User: What surface does this small binder cover on its target, an Ig-like domain-containing protein from Acidimicrobiales?

Target sequence: MTMHNESTDPRFSRRAALRRAAIAGGVGWVAPVVLTSSPAAAGVFTAKCAPSAVTATAGFVQTGCTAFNSTIRITISFNGTCPCGGTALWCVQKNSPTPTVSGTSSVFVFSVTISVFTTVTIRGKVALGCTDRDGDTQYAVYDWVMTATDNGSACSVANSISGVTLSNRTLVTQSTCPSLASLAPLSLPPAAPPGARRQE

Starting binder: QPLSPEERAQRERDDRYLNTLQAFEREFRRGQGKEEVRQKVRNGLRFLERNARQYGANPATRDYIQKLKRMLQ

Predicted complex (target, then binder):
């Protein structure tokens, strides 16, 4: 059905069609096929403008401690750019453990309380949104995961964190940030090879 | 003989385990035997035994665990 596929022309966007119609009234084009043909024009994002790959770094400070747990404040710095310019749009969420924390900056801060001598797995999603020159917006959405550890009791014992692993990049073209509430299946660390020795 | 990196890491983990038990004793003593604090310490000790058993095998740590159990009766 080649005629149906004409609506997928990436060089023709819904907004561009609307702008032309608003000004000239599409007057010369009331034959009209031009203005109403919305080959993919409805929301087709310019591929070269897609959000860059996102990377992350993290740090923490200990903010509280007892004999039974410690609390750390974690800062994740997400990095990514919009190749066609414009302001990067960020949305970030920590989904596990409770409570949920949300943010709209590439610098994302939350606290976690860790039972003594344990490791907590922390999971969430992050999205980087970019706008192309036609005004359409595309988000690159990732799952992220990290761990945080209490290595012993009290304020004199170091906490540690893992790096942040980003996975399952998904591109979504829409004007607002996609919902980050659901945890997509996160990539699990590979199982240890058969016969592998435990390491610390 | 110098310790291997793995052996050093193991000793550090064992020391942190013992230090945690010592912190439990300090909390017990600060609470002056009150049952609320005693139950917190008891739960903490049970948690460590279930989740960090491999780090509590050396004799000094084992002796400390028995000391705490006697205190928590």
């Amino acid at each position: 059905m080649t005629m149906h596929n004409e609506s997928t022309d990436p060089r023709f966007s819904r907004r561009a069609a609307l702008r032309r119609a608003a000004i000239a009234g599409g007057v010369g084009w009331v034959a009209p096929v031009v203005l109403t043909s919305s080959p993919a024009a409805a929301g087709v994002f310019t591929a070269k403008c897609a959000p860059s790959a996102v990377t992350a770094t993290a740090g923490f400070v200990q903010t509280g401690c007892t004999a039974f747990n410690s609390t750390i404040r974690i800062t994740i710095s997400f990095n990514g750019t919009c190749p066609c310019g414009g302001t990067a749009l960020w949305c970030v969420q920590k989904n596990s453990p409770t409570p949920t924390v949300s943010g709209t900056s590439s610098v994302f801060v939350f606290s976690v309380t860790i039972s003594v001598f344990t490791t907590v797995t922390i999971r969430g999603k992050v999205a980087l949104g970019c706008t192309d020159r036609d005004g359409d917006t595309q988000y690159a959405v990732y799952d992220w995961v990290m761990t945080a550890t209490d290595n012993g009791s009290a304020c004199s014992v170091a906490n540690s964190i893992s790096g942040v692993t980003l996975s399952n990049r998904t591109l979504v073209t829409q004007s607002t940030c996609p919902s980050l509430a659901s945890l997509a299946p996160l990539s699990l660390p590979p199982a240890a090879p058969p016969g592998a020795r435990r390491q610390e | 003989q110098p310790l291997s990196p793995e052996e050093r890491a193991q000793r550090e983990r064992d020391d942190r385990y013992l230090n945690t038990l010592q912190a439990f004793e300090r909390e017990f003593r600060r609470g002056q035997g009150k049952e609320e604090v005693r139950q917190k310490v008891r739960n903490g000790l049970r948690f460590l035994e279930r989740n960090a058993r491999q780090y509590g095998a050396n004799p000094a740590t084992r002796d400390y665990i028995q000391k705490l159990k006697r205190m928590l009766q």

Advisor: It covers a largely nonpolar patch of loops and strands: target A67 and F68, the stretch from S115 to T118, and N151 and V157. The binder meets these with its first two helices. All structures and outcomes here are model predictions, so experiments might show something different.

User: How does A23L+E27M, in the binder's first helix, affect binding?

Advisor: Binding is predicted to suffer. Binder A23 rests against target A67, and E27 against A67 and F68, but the candidate has no reliable placement. Greasier side chains might seem suited to this patch, yet leucine may crowd it, or methionine may replace glutamate poorly. The effects can't be separated.

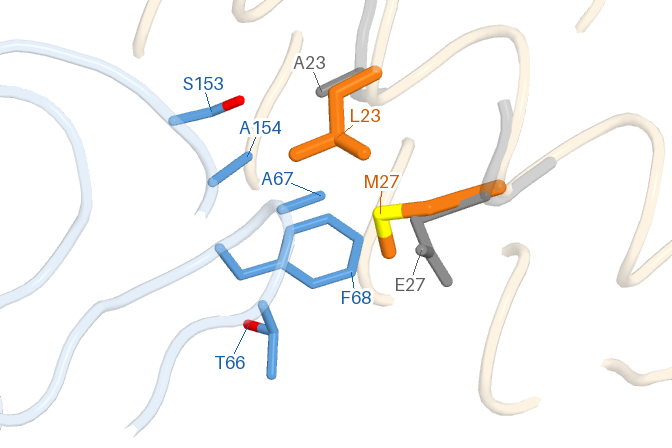
A23L+E27M overlaid on the earlier pose near target A67 and F68, with old side chains gray, new ones orange and target residues blue. Dashes in these pictures mark polar contacts in a single prediction; a bond that most other predictions lack is treated as absent in the text.

User: Does R16Y+Y17L, in the same helix, favour or disfavour binding?

Advisor: It disfavours predicted binding. Binder R16 hydrogen-bonds to the backbone of target N151 and lies against N151 and V157, while Y17 meets target F117. The candidate's position is uncertain. Losing arginine's flexible reach or tyrosine's ring could each be responsible.

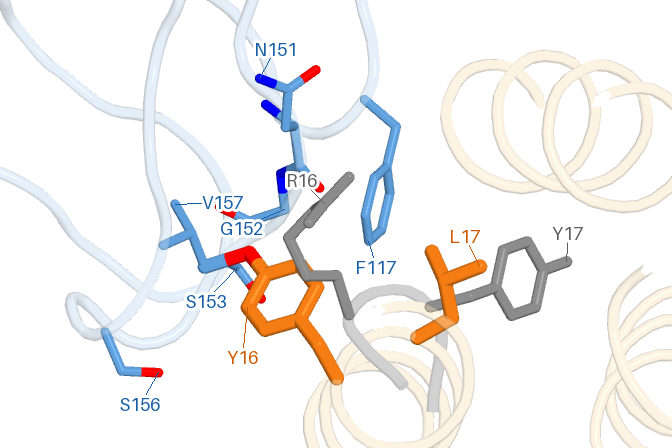
R16Y+Y17L beside target F117, N151 and V157.

User: Is Y55F, in the second helix, a stronger or weaker binder than the best design so far?

Advisor: Neither, as it is predicted to be about on par. Binder Y55 leans on target F117. Without the hydroxyl, F55 keeps no consistent contact, but binder R16 now reaches F117, which may compensate. The starting design stays.

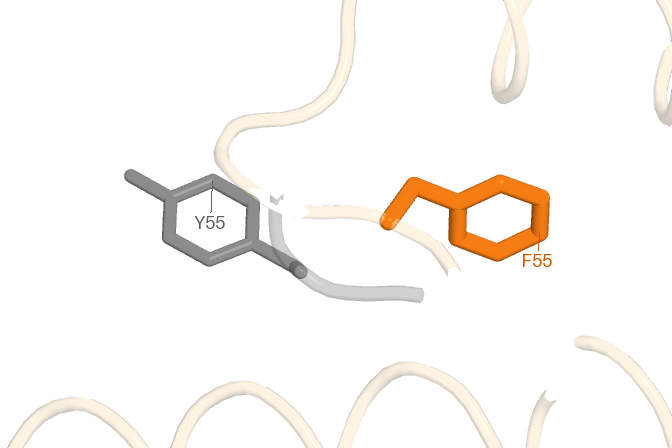
Y55F with the old binder laid onto the new pose and no target residue close enough to draw.

User: What does R13E+Y55W do to binding?

Advisor: Predicted binding declines, and the model can't settle on a pose. Binder R13, in the first helix, has no lasting target contact, though reversing its charge could alter the helix or longer-range attraction. Tryptophan may also be too bulky where Y55 meets target F117.

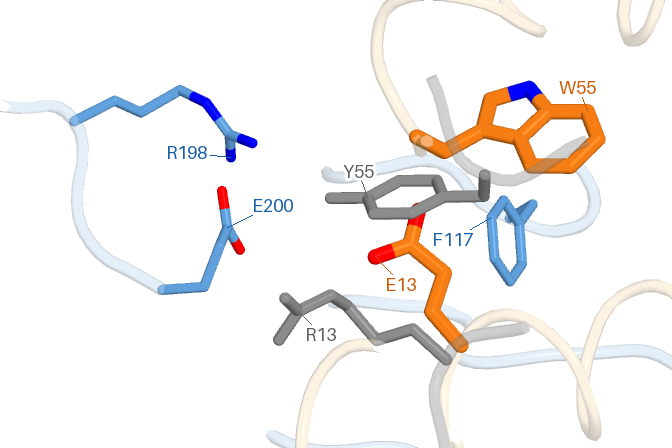
R13E+Y55W overlaid on the earlier pose near target F117, R198 and E200.

User: Does R16K+Y17L help or hinder?

Advisor: It is expected to hinder binding, leaving the arrangement in doubt. Lysine keeps the positive charge but lacks the guanidinium group that arginine offers the target's N151 backbone. However, both candidates with Y17L fare worse, so removing that ring from target F117 could explain both.

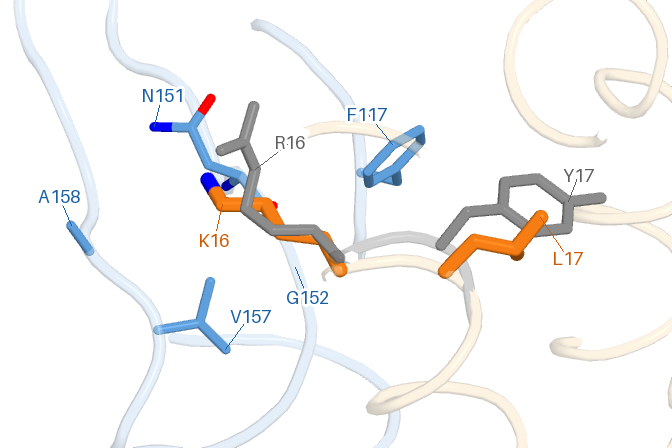
R16K+Y17L overlaid on the earlier pose near target F117, N151 and V157.

User: Is N19D+A23S, in the first helix, stronger or weaker?

Advisor: It is about level in predicted binding, so it isn't kept. Binder N19 has no regular contact, whereas D19 meets target S153. S23 only grazes target A67 and A154, where alanine sits against A67, and the binder shifts. A small gain may offset a small loss.

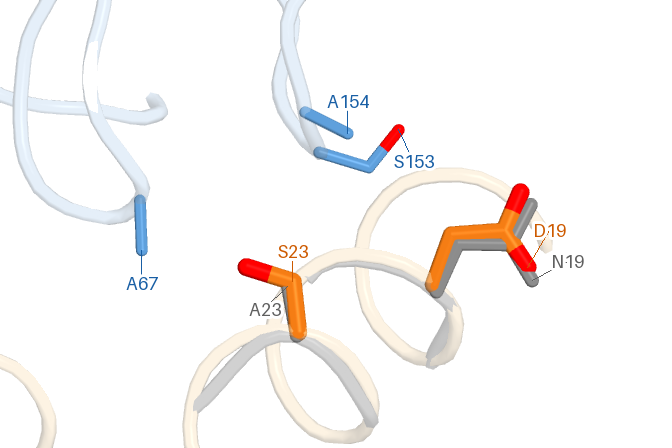
N19D+A23S near target A67, S153 and A154, with the old binder laid onto the new pose.

User: How would you characterise the effect of Y17W+F24V?

Advisor: It is unfavourable for modelled binding, with no dependable pose. Binder F24, in the first helix, spans target A67, F68 and V116. Valine probably can't fill that space and is less suited to a helix. Tryptophan might separately crowd Y17's place against target F117.

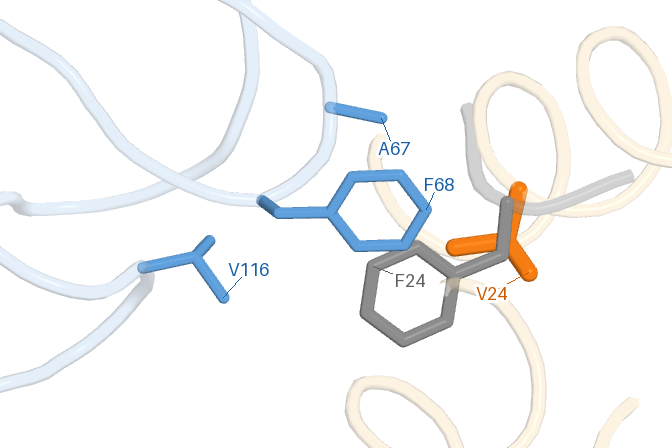
The F24V change overlaid on the earlier pose near target A67, F68 and V116.

User: Does F24H favour or disfavour binding?

Advisor: The prediction is that it disfavours binding, and no clear placement emerges. Histidine keeps a ring, but a smaller, more polar one. This single change suggests that target A67, F68 and V116 prefer a large hydrophobic partner, which also fits the valine result.

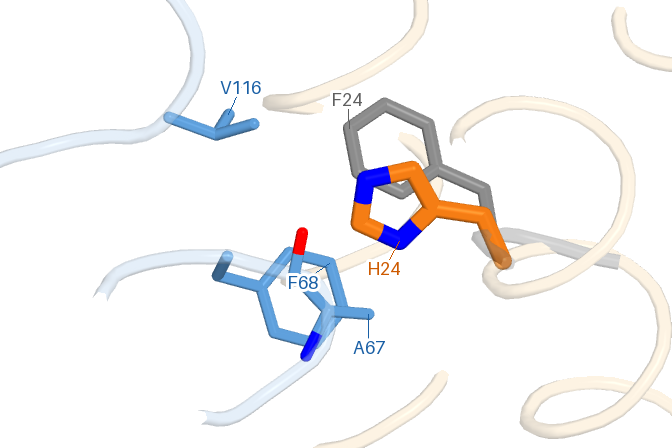
F24H overlaid on the earlier pose near target A67, F68 and V116.

User: Does E27Q make a stronger or weaker binder?

Advisor: A weaker one, by prediction, whose pose is uncertain. Glutamine nearly matches glutamate's shape but has no charge. Binder E27 touches the uncharged target A67 and F68, so the contacts don't explain this. Its charge might matter within the binder itself.

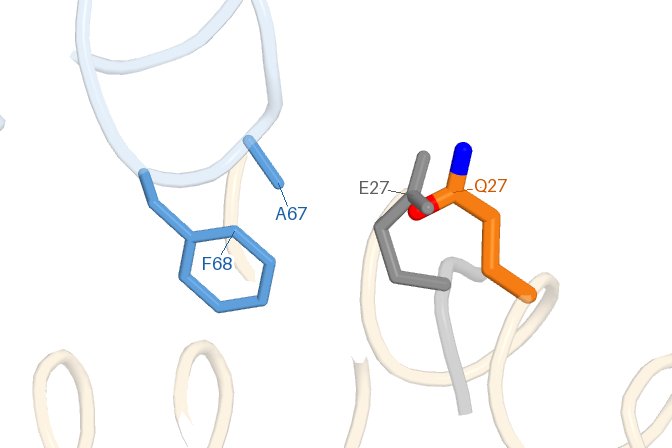
E27Q overlaid on the earlier pose near target A67 and F68.

User: What is the effect of L48F, in the second helix?

Advisor: Computed binding suffers. Binder L48 nestles against target F117, and with phenylalanine there the binder can't be placed reliably. Aromatic rings often pair well, but a larger, stiffer side chain may not fit this spot.

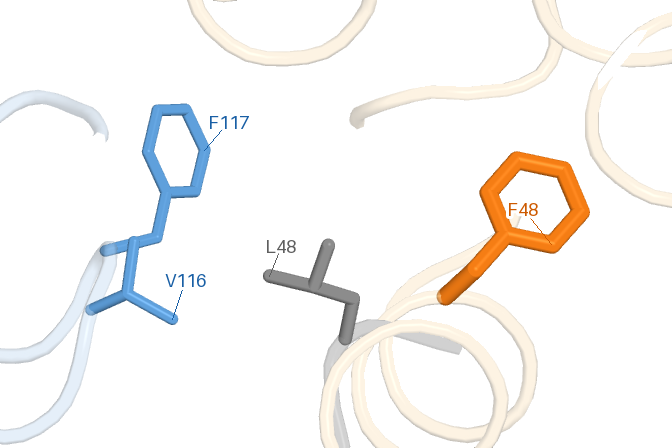
L48F overlaid on the earlier pose near target V116 and F117.

User: Does E27D+Y55F work for or against binding?

Advisor: Against it, in the model, with no convincing pose. Y55F alone is about neutral, so suspicion falls on shortening binder E27 where it meets target A67 and F68, although the changes could interact.

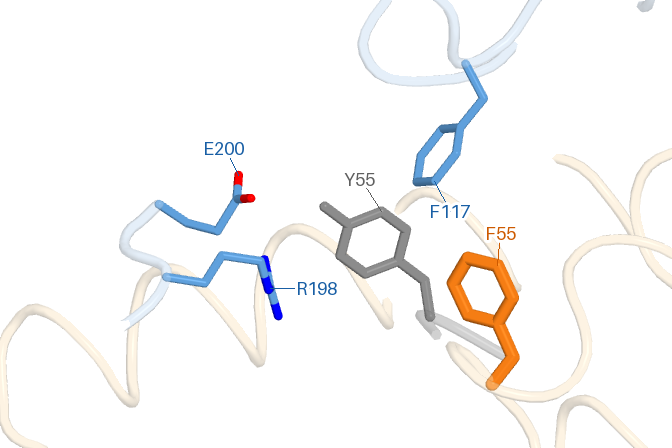
The Y55F change overlaid on the earlier pose near target F117, R198 and E200.

User: Is R16Y+L48T stronger or weaker than the best design so far?

Advisor: It is predicted to be weaker, and its placement is unresolved. Tyrosine may not reproduce arginine's hydrogen bond to target N151, while threonine offers target F117 less nonpolar surface than leucine does. Either could account for the result.

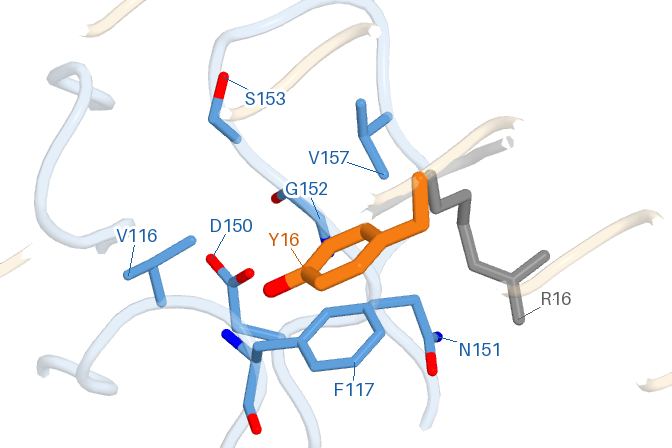
The R16Y change overlaid on the earlier pose near target F117, N151 and V157.

User: How does E27D alone affect binding?

Advisor: Predicted binding worsens, again without a trustworthy pose. Aspartate keeps the charge but is a carbon shorter and less favourable in helices, so it may fall short of target A67 and F68. Taken with E27Q, this suggests that both length and charge matter at binder position 27.

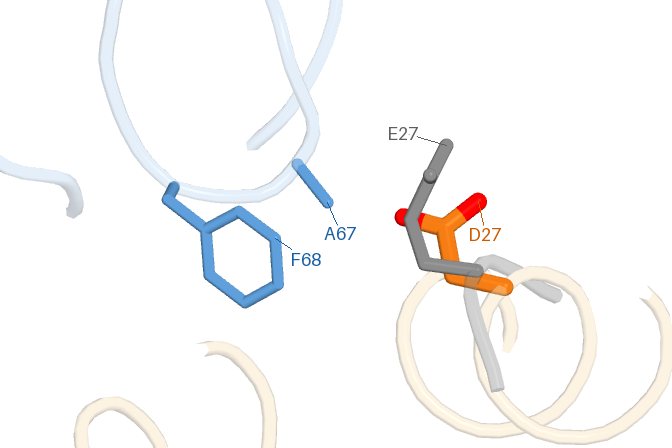
E27D overlaid on the earlier pose near target A67 and F68.

User: Does K40Q+G44A, in the second helix, favour or disfavour binding?

Advisor: It favours predicted binding, and this becomes the best design so far. Binder Q40 lies against target F68, as K40 does. G44 has no stable contact, but A44 reaches F68 too. Its methyl group plausibly fills a gap and steadies the helix, while uncharged glutamine may suit the ring's surroundings. Neither change can take the credit alone.

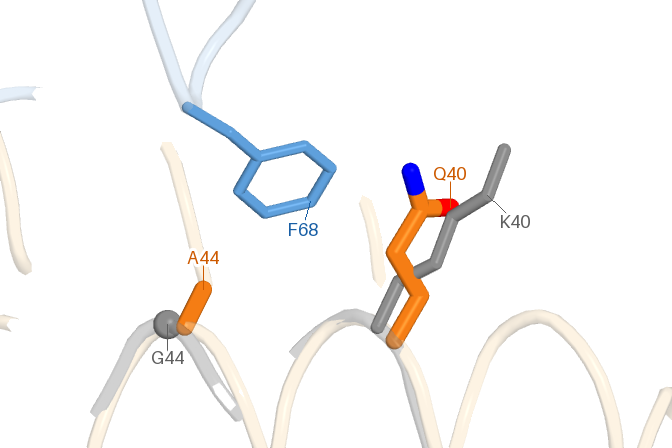
K40Q+G44A beside target F68, with the old binder laid onto the new pose.

User: With those carried forward, does adding Q54I in the same helix make a stronger or weaker binder?

Advisor: A far stronger one, according to the prediction, so it is kept. Binder Q54 only brushes target R197. I54 sits against target A196, and its backbone hydrogen-bonds to that of R197. The hydrophobic side chain probably helps hold this loop, near the end of the target chain, close enough for that bond.

Other contacts move too. Binder Y55 gains target P193, N51 gains F117, and F24 touches V116 again. Meanwhile binder T20 loses target V116, E27 loses A67, and A52 loses F117. The benefit may partly reflect this resettling.

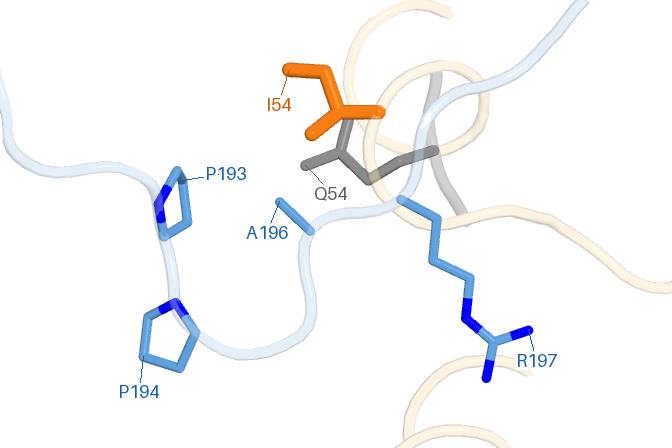
Q54I beside target P193, P194, A196 and R197.

User: Which design is best overall?

Advisor: The one carrying K40Q+G44A+Q54I. It is predicted to bind far better than the start, and its interface is modelled with confidence.

Final binder: QPLSPEERAQRERDDRYLNTLQAFEREFRRGQGKEEVRQQVRNALRFLERNARIYGANPATRDYIQKLKRMLQ

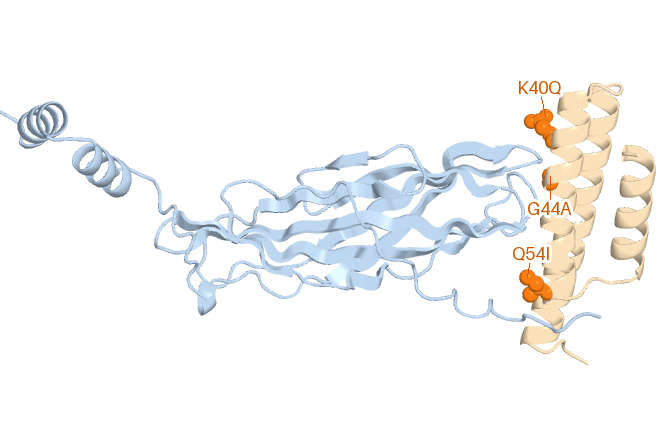
The whole final complex, with the target pale blue, the binder pale orange and side chains that differ from the start as orange spheres.

User: What does this target want from a binder?

Advisor: The predictions favour close, largely nonpolar packing around its two phenylalanines. Target F68 is surrounded by binder F24, E27, Q40, V41 and A44, with a large hydrophobic ring preferred at 24, glutamate at 27, and glutamine at 40 paired with alanine at 44. Target F117 is met by binder Y17, T20, L48 and N51, where the aliphatic leucine looks a good fit. Binder F47 covers target S115 and T118, though it is never varied.

Hydrogen bonds to the target's backbone complete the site: binder R16 to N151, T20 to S153, and I54 to R197. The predictions strongly favour hydrophobic isoleucine over glutamine at 54, against target A196, with binder Y55 alongside on P193, G195 and A196.

They argue against histidine at binder position 24, against shortening or neutralising E27, and against phenylalanine at 48. Replacing R16 or Y17, or enlarging A23 or Y55, also looks risky, though that evidence comes only from paired changes.